Designing a minibinder against 4a-hydroxytetrahydrobiopterin dehydratase

The surface covered by this binder had two parts: a helix displaying phenylalanines, a threonine and a methionine, and beside it the exposed edge of a beta strand, with a polar loop between them. It belonged to 4a-hydroxytetrahydrobiopterin dehydratase from Alphaproteobacteria. Nothing you will see here was measured; every structure and every effect on binding was computed.

Target sequence: MAIAGWREENNAYVRDFKFADFSEAFAFLTRVAMLCEAHDHHAEITNIYNRVTLRLTTHDNGGISQRDEKLGNAINLLI

Starting binder, 70 residues: MSERERAPERFRRRFVEELKEDAGDESEEVVERIASSARAYFEGGDTLVLEVEYENKSGDVLFIRTEMPQ

Structure prediction before any mutation:
């Protein structure tokens, strides 16, 4: 399994995003939160100023699953 | 209350407004549940932080931590 633009790290997909400012980063992270709800699968979202880090994993799988790949591909379409 | 004392609640409201903008009419209940899990506060004196820890019906936990520039 692999998703474009994401790296595998400690049994998770991780991607860092950089935006023009906080407002753009914040708008992105709230869209990610709602996308997670639509997919019934969640992410760890960390934002500092204009940067966002997303970490995707499946806890009941003990690591990466197809649900993470599907969510990551959907997230890629937001950018 | 001073401007500083009001900043955490303004940040929390900004988060809720952004979620509502992203949501369709059918997602209002989800927005309210996520919003009720959001907490904003100052950390280390000057850093305004918002955190969410929201468990959906499937047991998955949405975690958000965001730091707003001053």
């Amino acid at each position: 399994m692999a998703i474009a633009g994401w790296r595998e790290e400690n049994n998770a997909y991780v991607r860092d995003f950089k935006f023009a400012d906080f407002s753009e980063a914040f708008a992105f992270l709230t869209r990610v939160a709602m996308l997670c709800e639509a997919h019934d699968h969640h992410a760890e979202i960390t934002n500092i100023y204009n940067r966002v880090t997303l970490r995707l994993t499946t806890h009941d799988n003990g690591g990466i699953s197809q649900r993470d790949e599907k969510l990551g591909n959907a997230i890629n379409l937001l950018i | 209350m001073s401007e500083r004392e009001r900043a955490p609640e303004r940040f929390r409201r900004r988060f809720v407004e952004e979620l509502k903008e992203d949501a369709g009419d059918e997602s209002e209940e989800v927005v309210e549940r996520i919003a009720s899990s959001a907490r904003a506060y100052f950390e280390g004196g000057d850093t305004l932080v918002l955190e969410v820890e929201y468990e959906n019906k499937s047991g998955d936990v949405l975690f958000i931590r965001t730091e707003m520039p001053q």

At the start, the binder's first helix lay across target F22, F26, T30 and M34, and its second helix reached M34 and E37. Its third strand paired with the target's edge through backbone hydrogen bonds to A43, I45, N47 and Y49. At each step, a script mutated the best binder so far, which we will call the template.

Step 1. We began with E18L, Y54L, L62I and E67R, and computed binding went down sharply. Binder E18, in the first helix, had rested on target F26, A27 and T30. In the sheet, binder Y54 had touched target E37, L62 had touched H42, and E67 had paired with N47 and Y49. The variant could not be placed reliably on the target, so we had no new contacts to examine and no single mutation to blame. The starting design remained the template.

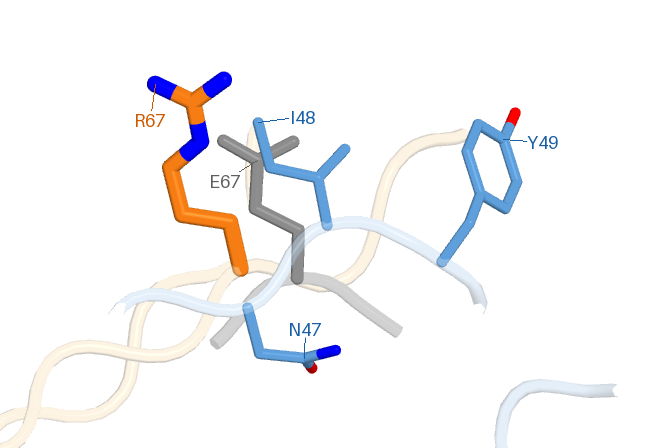
E67R is shown beside target N47, I48 and Y49, with the old side chain gray, the new one orange and the target's residues blue. These views use one predicted model apiece and draw its polar contacts as dashes; the description keeps to bonds found in a majority of the models.

Step 2. M68V, late in the third strand, was predicted to bind more tightly. Valine kept methionine's contact with target F22. Around it, binder T66 settled against target F22 and F26, and L62 reached A33, although T66 lost its hydrogen bond to N47 and P69 left F22 and Y49. Valine is compact and favors strands, so it may have let this strand sit closer to the target helix. This variant became the template.

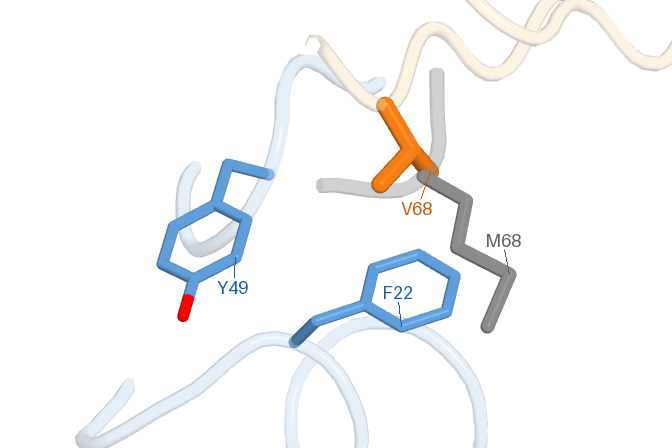
M68V is shown with target F22 and Y49.

Step 3. Next came E18I, Y54F, I64M and E67D, which the calculation strongly disfavored. No dependable complex emerged. Binder position 18 had faced target F26 and T30, Y54 had met E37, and I64 and E67 had lain along the paired strand at I45 and N47 to Y49. Aspartate is a poor strand former and methionine is more flexible than isoleucine, but those were only suspicions. We kept the template.

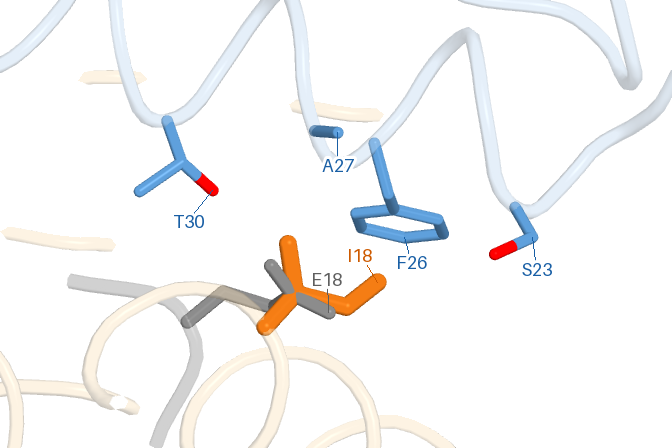
E18I is shown with target S23, F26, A27 and T30.

Step 4. With R14Y, D60R and V68I, predicted affinity was higher. In the first helix, Y14 still lay against target F22 and F26, giving up arginine's hydrogen bond to S23, and I68 still touched F22. Now watch the numbering, because both chains had a D60. The binder's D60, early in the third strand, had formed a salt bridge with target R67 and a hydrogen bond to H41. Its replacement, R60, bridged to the target's D60 and leaned on D40, though it also sat near the like charge of target R67. Binder T66 regained its bond to N47, while N56 and L62 lost touch with H42. Aromatic packing or the new charge pairing could have helped, and all three mutations went forward together.

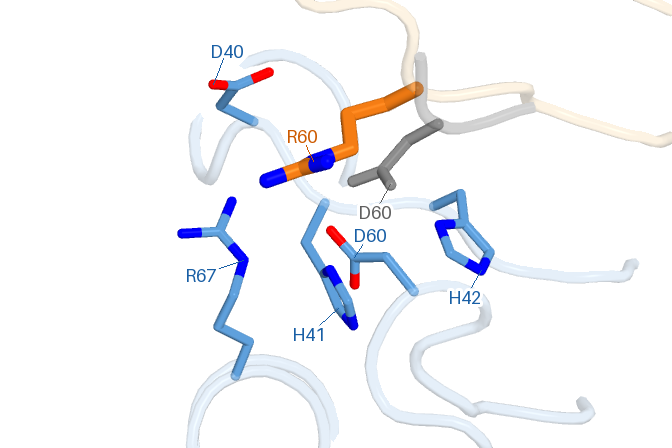
Binder D60R is shown among target D40, H41, H42, D60 and R67.

Step 5. F11Y, E18P, R60K and I68L together were expected to reduce affinity greatly. The model gave no trustworthy arrangement of the two chains. Binder F11 and I68 had both touched target F22, E18 had rested on F26 and T30, and R60 had bridged to target D60. Proline lacks the backbone hydrogen that a helix needs, which made E18P a plausible culprit, though it was never tried alone. The template stayed.

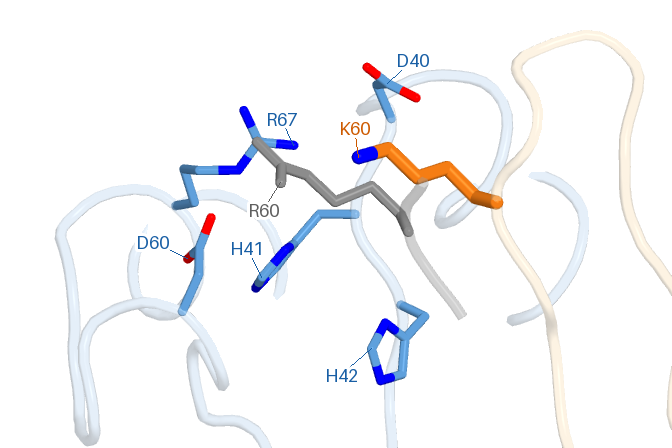
Binder R60K is shown with target D40, H41, H42, D60 and R67.

Step 6. For Y14F, R60Y, E67M and I68F, computed binding fell a long way. Binder F14 kept target F26 but lost F22. Y60 spread over target C36, D40, H41 and H42, without the salt bridge, and M67 preserved the strand pairing. The larger F68 touched F22 and Y49, while binder T66 came off F22. Losing the charge pair or crowding the strand's end may have outweighed the added packing. None of these was kept.

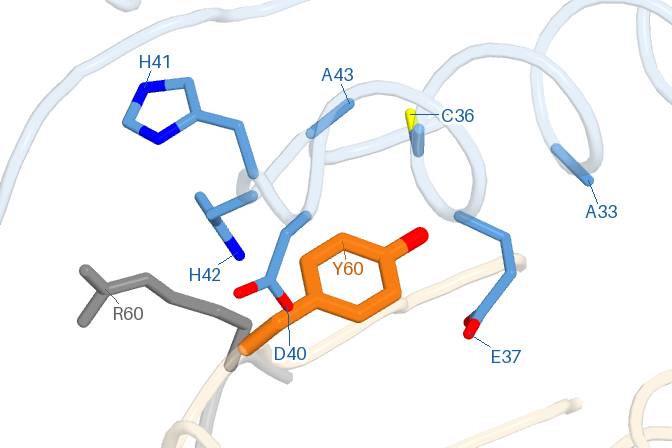
Binder R60Y is shown with target A33, C36, E37, D40, H41, H42 and A43.

Step 7. The combination of F11L, E18S, V61T and F63Y was favored by the calculation. In the third strand, binder V61 had only grazed target H42 and A43. T61 hydrogen-bonded to H42 and H59 and paired its backbone with A43, and neighboring R60 now rested on H41 and H42. Threonine keeps valine's branched shape while adding a hydroxyl, which seemed to suit these histidines. Y63 held the same contacts as phenylalanine. The first helix actually gave up contacts, with L11 keeping only target F26 and S18 only T30. So T61 offered the most visible explanation, though it was not isolated. All four entered the template.

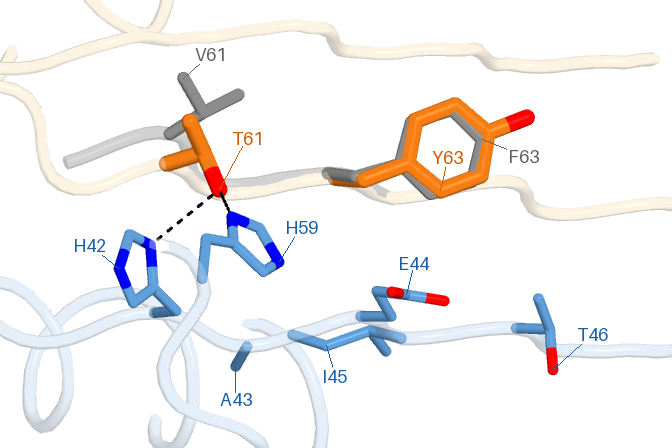
F63Y and V61T are shown along target H42, A43, E44, I45, T46 and H59.

Step 8. R60V, T66H, E67I and I68Y, all in the third strand, gave a far lower predicted affinity. The binding geometry became uncertain. Valine could not replace the salt bridge from binder R60 to target D60. Histidine and tyrosine also put rings where the compact T66 and I68 had met target F22, on either side of the strand pairing at binder position 67. Any of these might have mattered, and the template was unchanged.

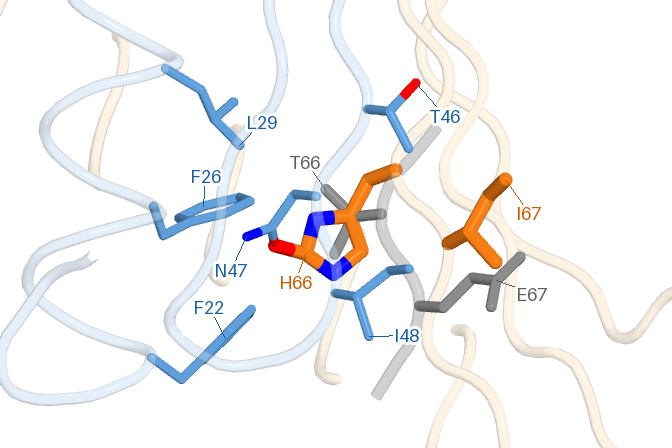
T66H and E67I are shown with target F22, F26, L29, T46, N47 and I48.

Step 9. I64F, in the middle of the third strand, was predicted to bind much more weakly. Isoleucine had rested on target I45, and phenylalanine touched both I45 and L29. But look along the strand: binder T61 lost a hydrogen bond to H42 and its backbone pairing with A43, and R60 left H41. The ring probably took too much room and displaced the start of the strand. We retained isoleucine.

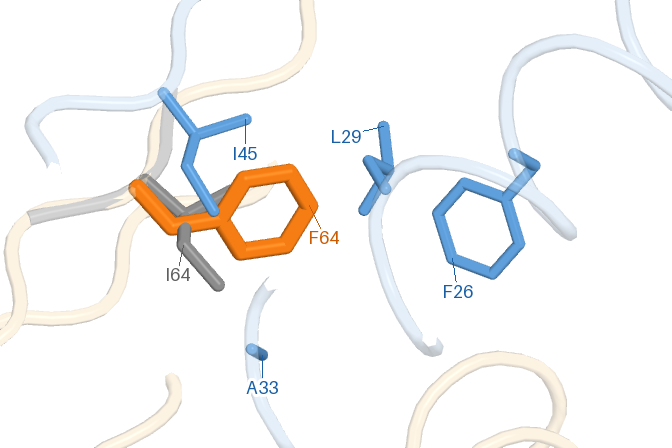
I64F is shown with target F26, L29, A33 and I45.

Step 10. The calculation came out heavily against A23Q, E26Q, I34L and L50Y. Binder Q23, like alanine, only brushed target M34, while Q26, in a loop, gained contacts with M34 and E37. In the second helix, L34 lost isoleucine's contact with E37, and in the second strand, Y50 lost leucine's contact with F26. Binder L19 also came off M34. Despite some gains elsewhere, the fit against the target helix appeared to have loosened. We set the variant aside.

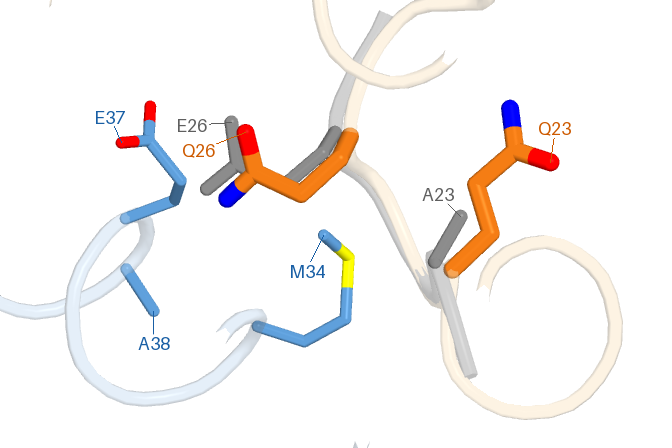
E26Q and A23Q are shown near target M34, E37 and A38.

Step 11. With I34V, in the second helix, predicted affinity was lower. Binder I34 had lain against target E37, whereas valine, one carbon smaller, made no lasting contact. Since leucine had also missed E37, both reach and shape seemed to matter here. Isoleucine stayed.

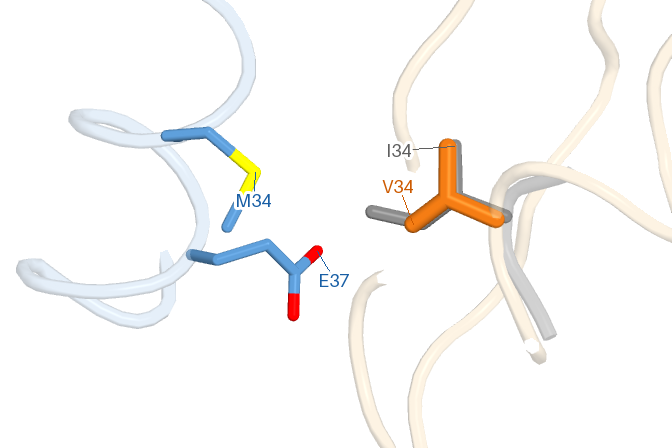
Binder I34V is shown with target M34 and E37.

Step 12. G59P, Y63R, I64V and E67Q, along the third strand, sent computed binding steeply down. No convincing complex was found. Binder G59 had lain at the fringe of target H42, and the other residues had lined the target's edge from A43 to Y49. Proline might have distorted the entry to the strand, but we could not separate its effect from the rest. The template held.

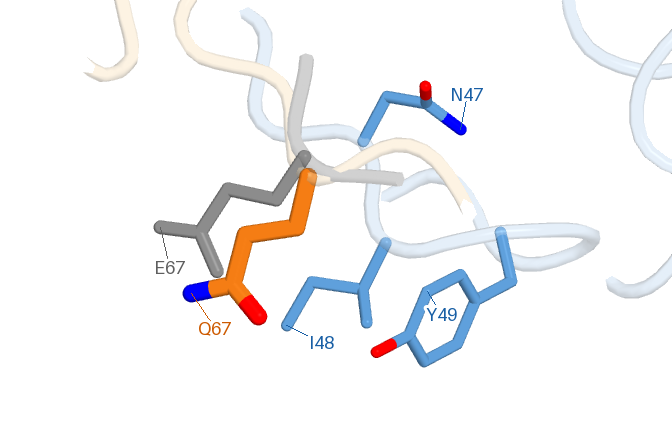
Binder E67Q is shown with target N47, I48 and Y49.

Step 13. A23R, in the first helix, was expected to reduce affinity severely. Alanine had made only glancing contact with target M34, yet with arginine the binder had no reliable placement. The contacts did not explain so large an effect, though a long, charged side chain may simply not have fitted. We kept alanine.

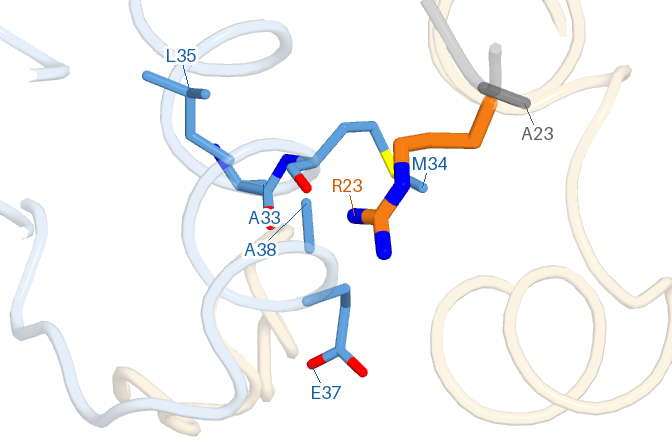
A23R is shown near target A33, M34, L35, E37 and A38, with the variant laid onto the earlier design's pose.

Step 14. E26S, in the loop after the first helix, left predicted affinity about the same. Neither glutamate nor serine held a persistent contact with the target, which probably explained the indifference. The mutation was not carried forward.

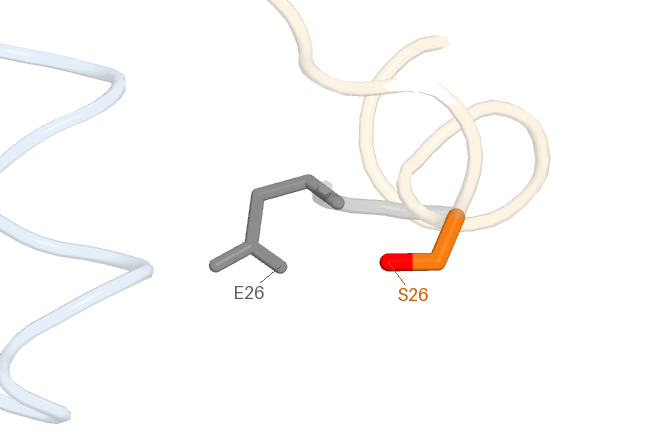
E26S is shown with the old binder laid onto the new pose and no target residue close enough to draw.

Step 15. After Y14L, in the first helix, computed binding hardly moved. Leucine kept target F26 but lost F22, while binder S18 gained a hydrogen bond to T30. An aromatic ring thus appeared dispensable at position 14, although tyrosine remained in the template.

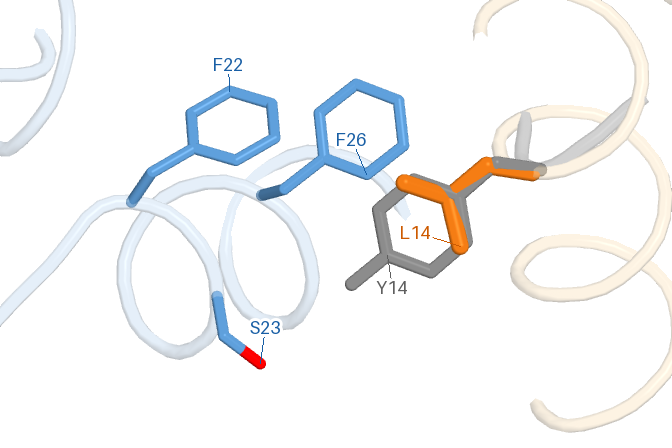
Y14L is shown with target F22, S23 and F26.

Step 16. E26K, in the loop between the helices, was neither favored nor disfavored by the calculation. Lysine made no stable contact with the target either, so even reversing the charge seemed unimportant here. Glutamate stayed.

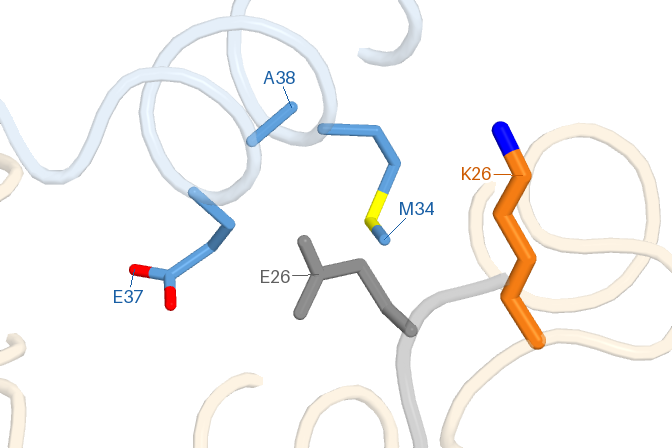
Binder E26K is shown with target M34, E37 and A38.

Step 17. D22N, in the first helix, was predicted to bind about as tightly as the template. Asparagine still hydrogen-bonded to target T30 and R31 but no longer rested on T30 or M34, while binder S18 gained contacts with F26 and T30. Hydrogen bonding may have mattered more here than negative charge. We kept aspartate.

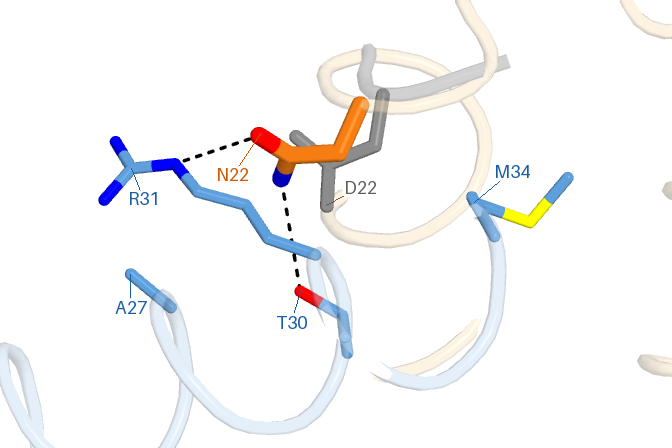
Binder D22N is shown with target A27, T30, R31 and M34.

The best design overall was therefore the one from step 7, carrying F11L, R14Y, E18S, D60R, V61T, F63Y and M68I. It was predicted to bind far more tightly than the start, with a confidently modelled interface.

Final binder: MSERERAPERLRRYFVESLKEDAGDESEEVVERIASSARAYFEGGDTLVLEVEYENKSGRTLYIRTEIPQ

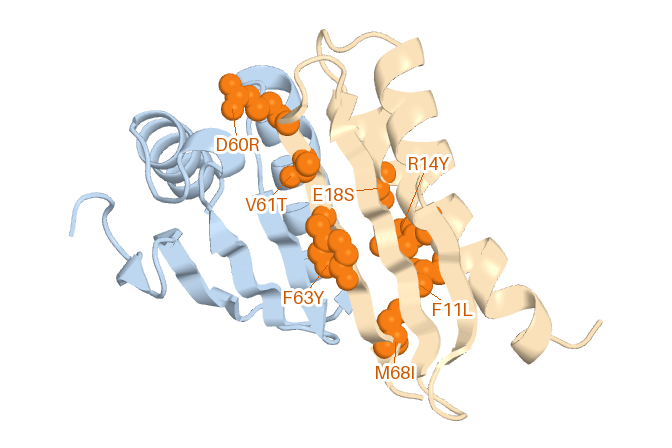
The final complex is shown with the target pale blue, the binder pale orange and the side chains that differ from the start as orange spheres.

So what did this target want? The predictions favored a binder strand paired with target A43 to Y49 through the backbones of binder positions 61, 63, 65 and 67. Its helix-facing side chains were best kept modest in size: isoleucine at 64, threonine at 66, and valine or isoleucine at 68. At the polar end, the favored design used R60 against target D60 and T61 against the histidines, though both arrived with other mutations.

Over target F22, F26, T30 and M34, the predictions favored hydrophobic side chains at binder 11, 14, 15, 19 and 50, with a hydrogen-bonding residue at 22 and isoleucine at 34 to reach target E37. Binder position 26 tolerated serine or lysine. The clearest things to avoid were phenylalanine at 64, arginine at 23 and valine at 34, each of which lowered predicted affinity on its own.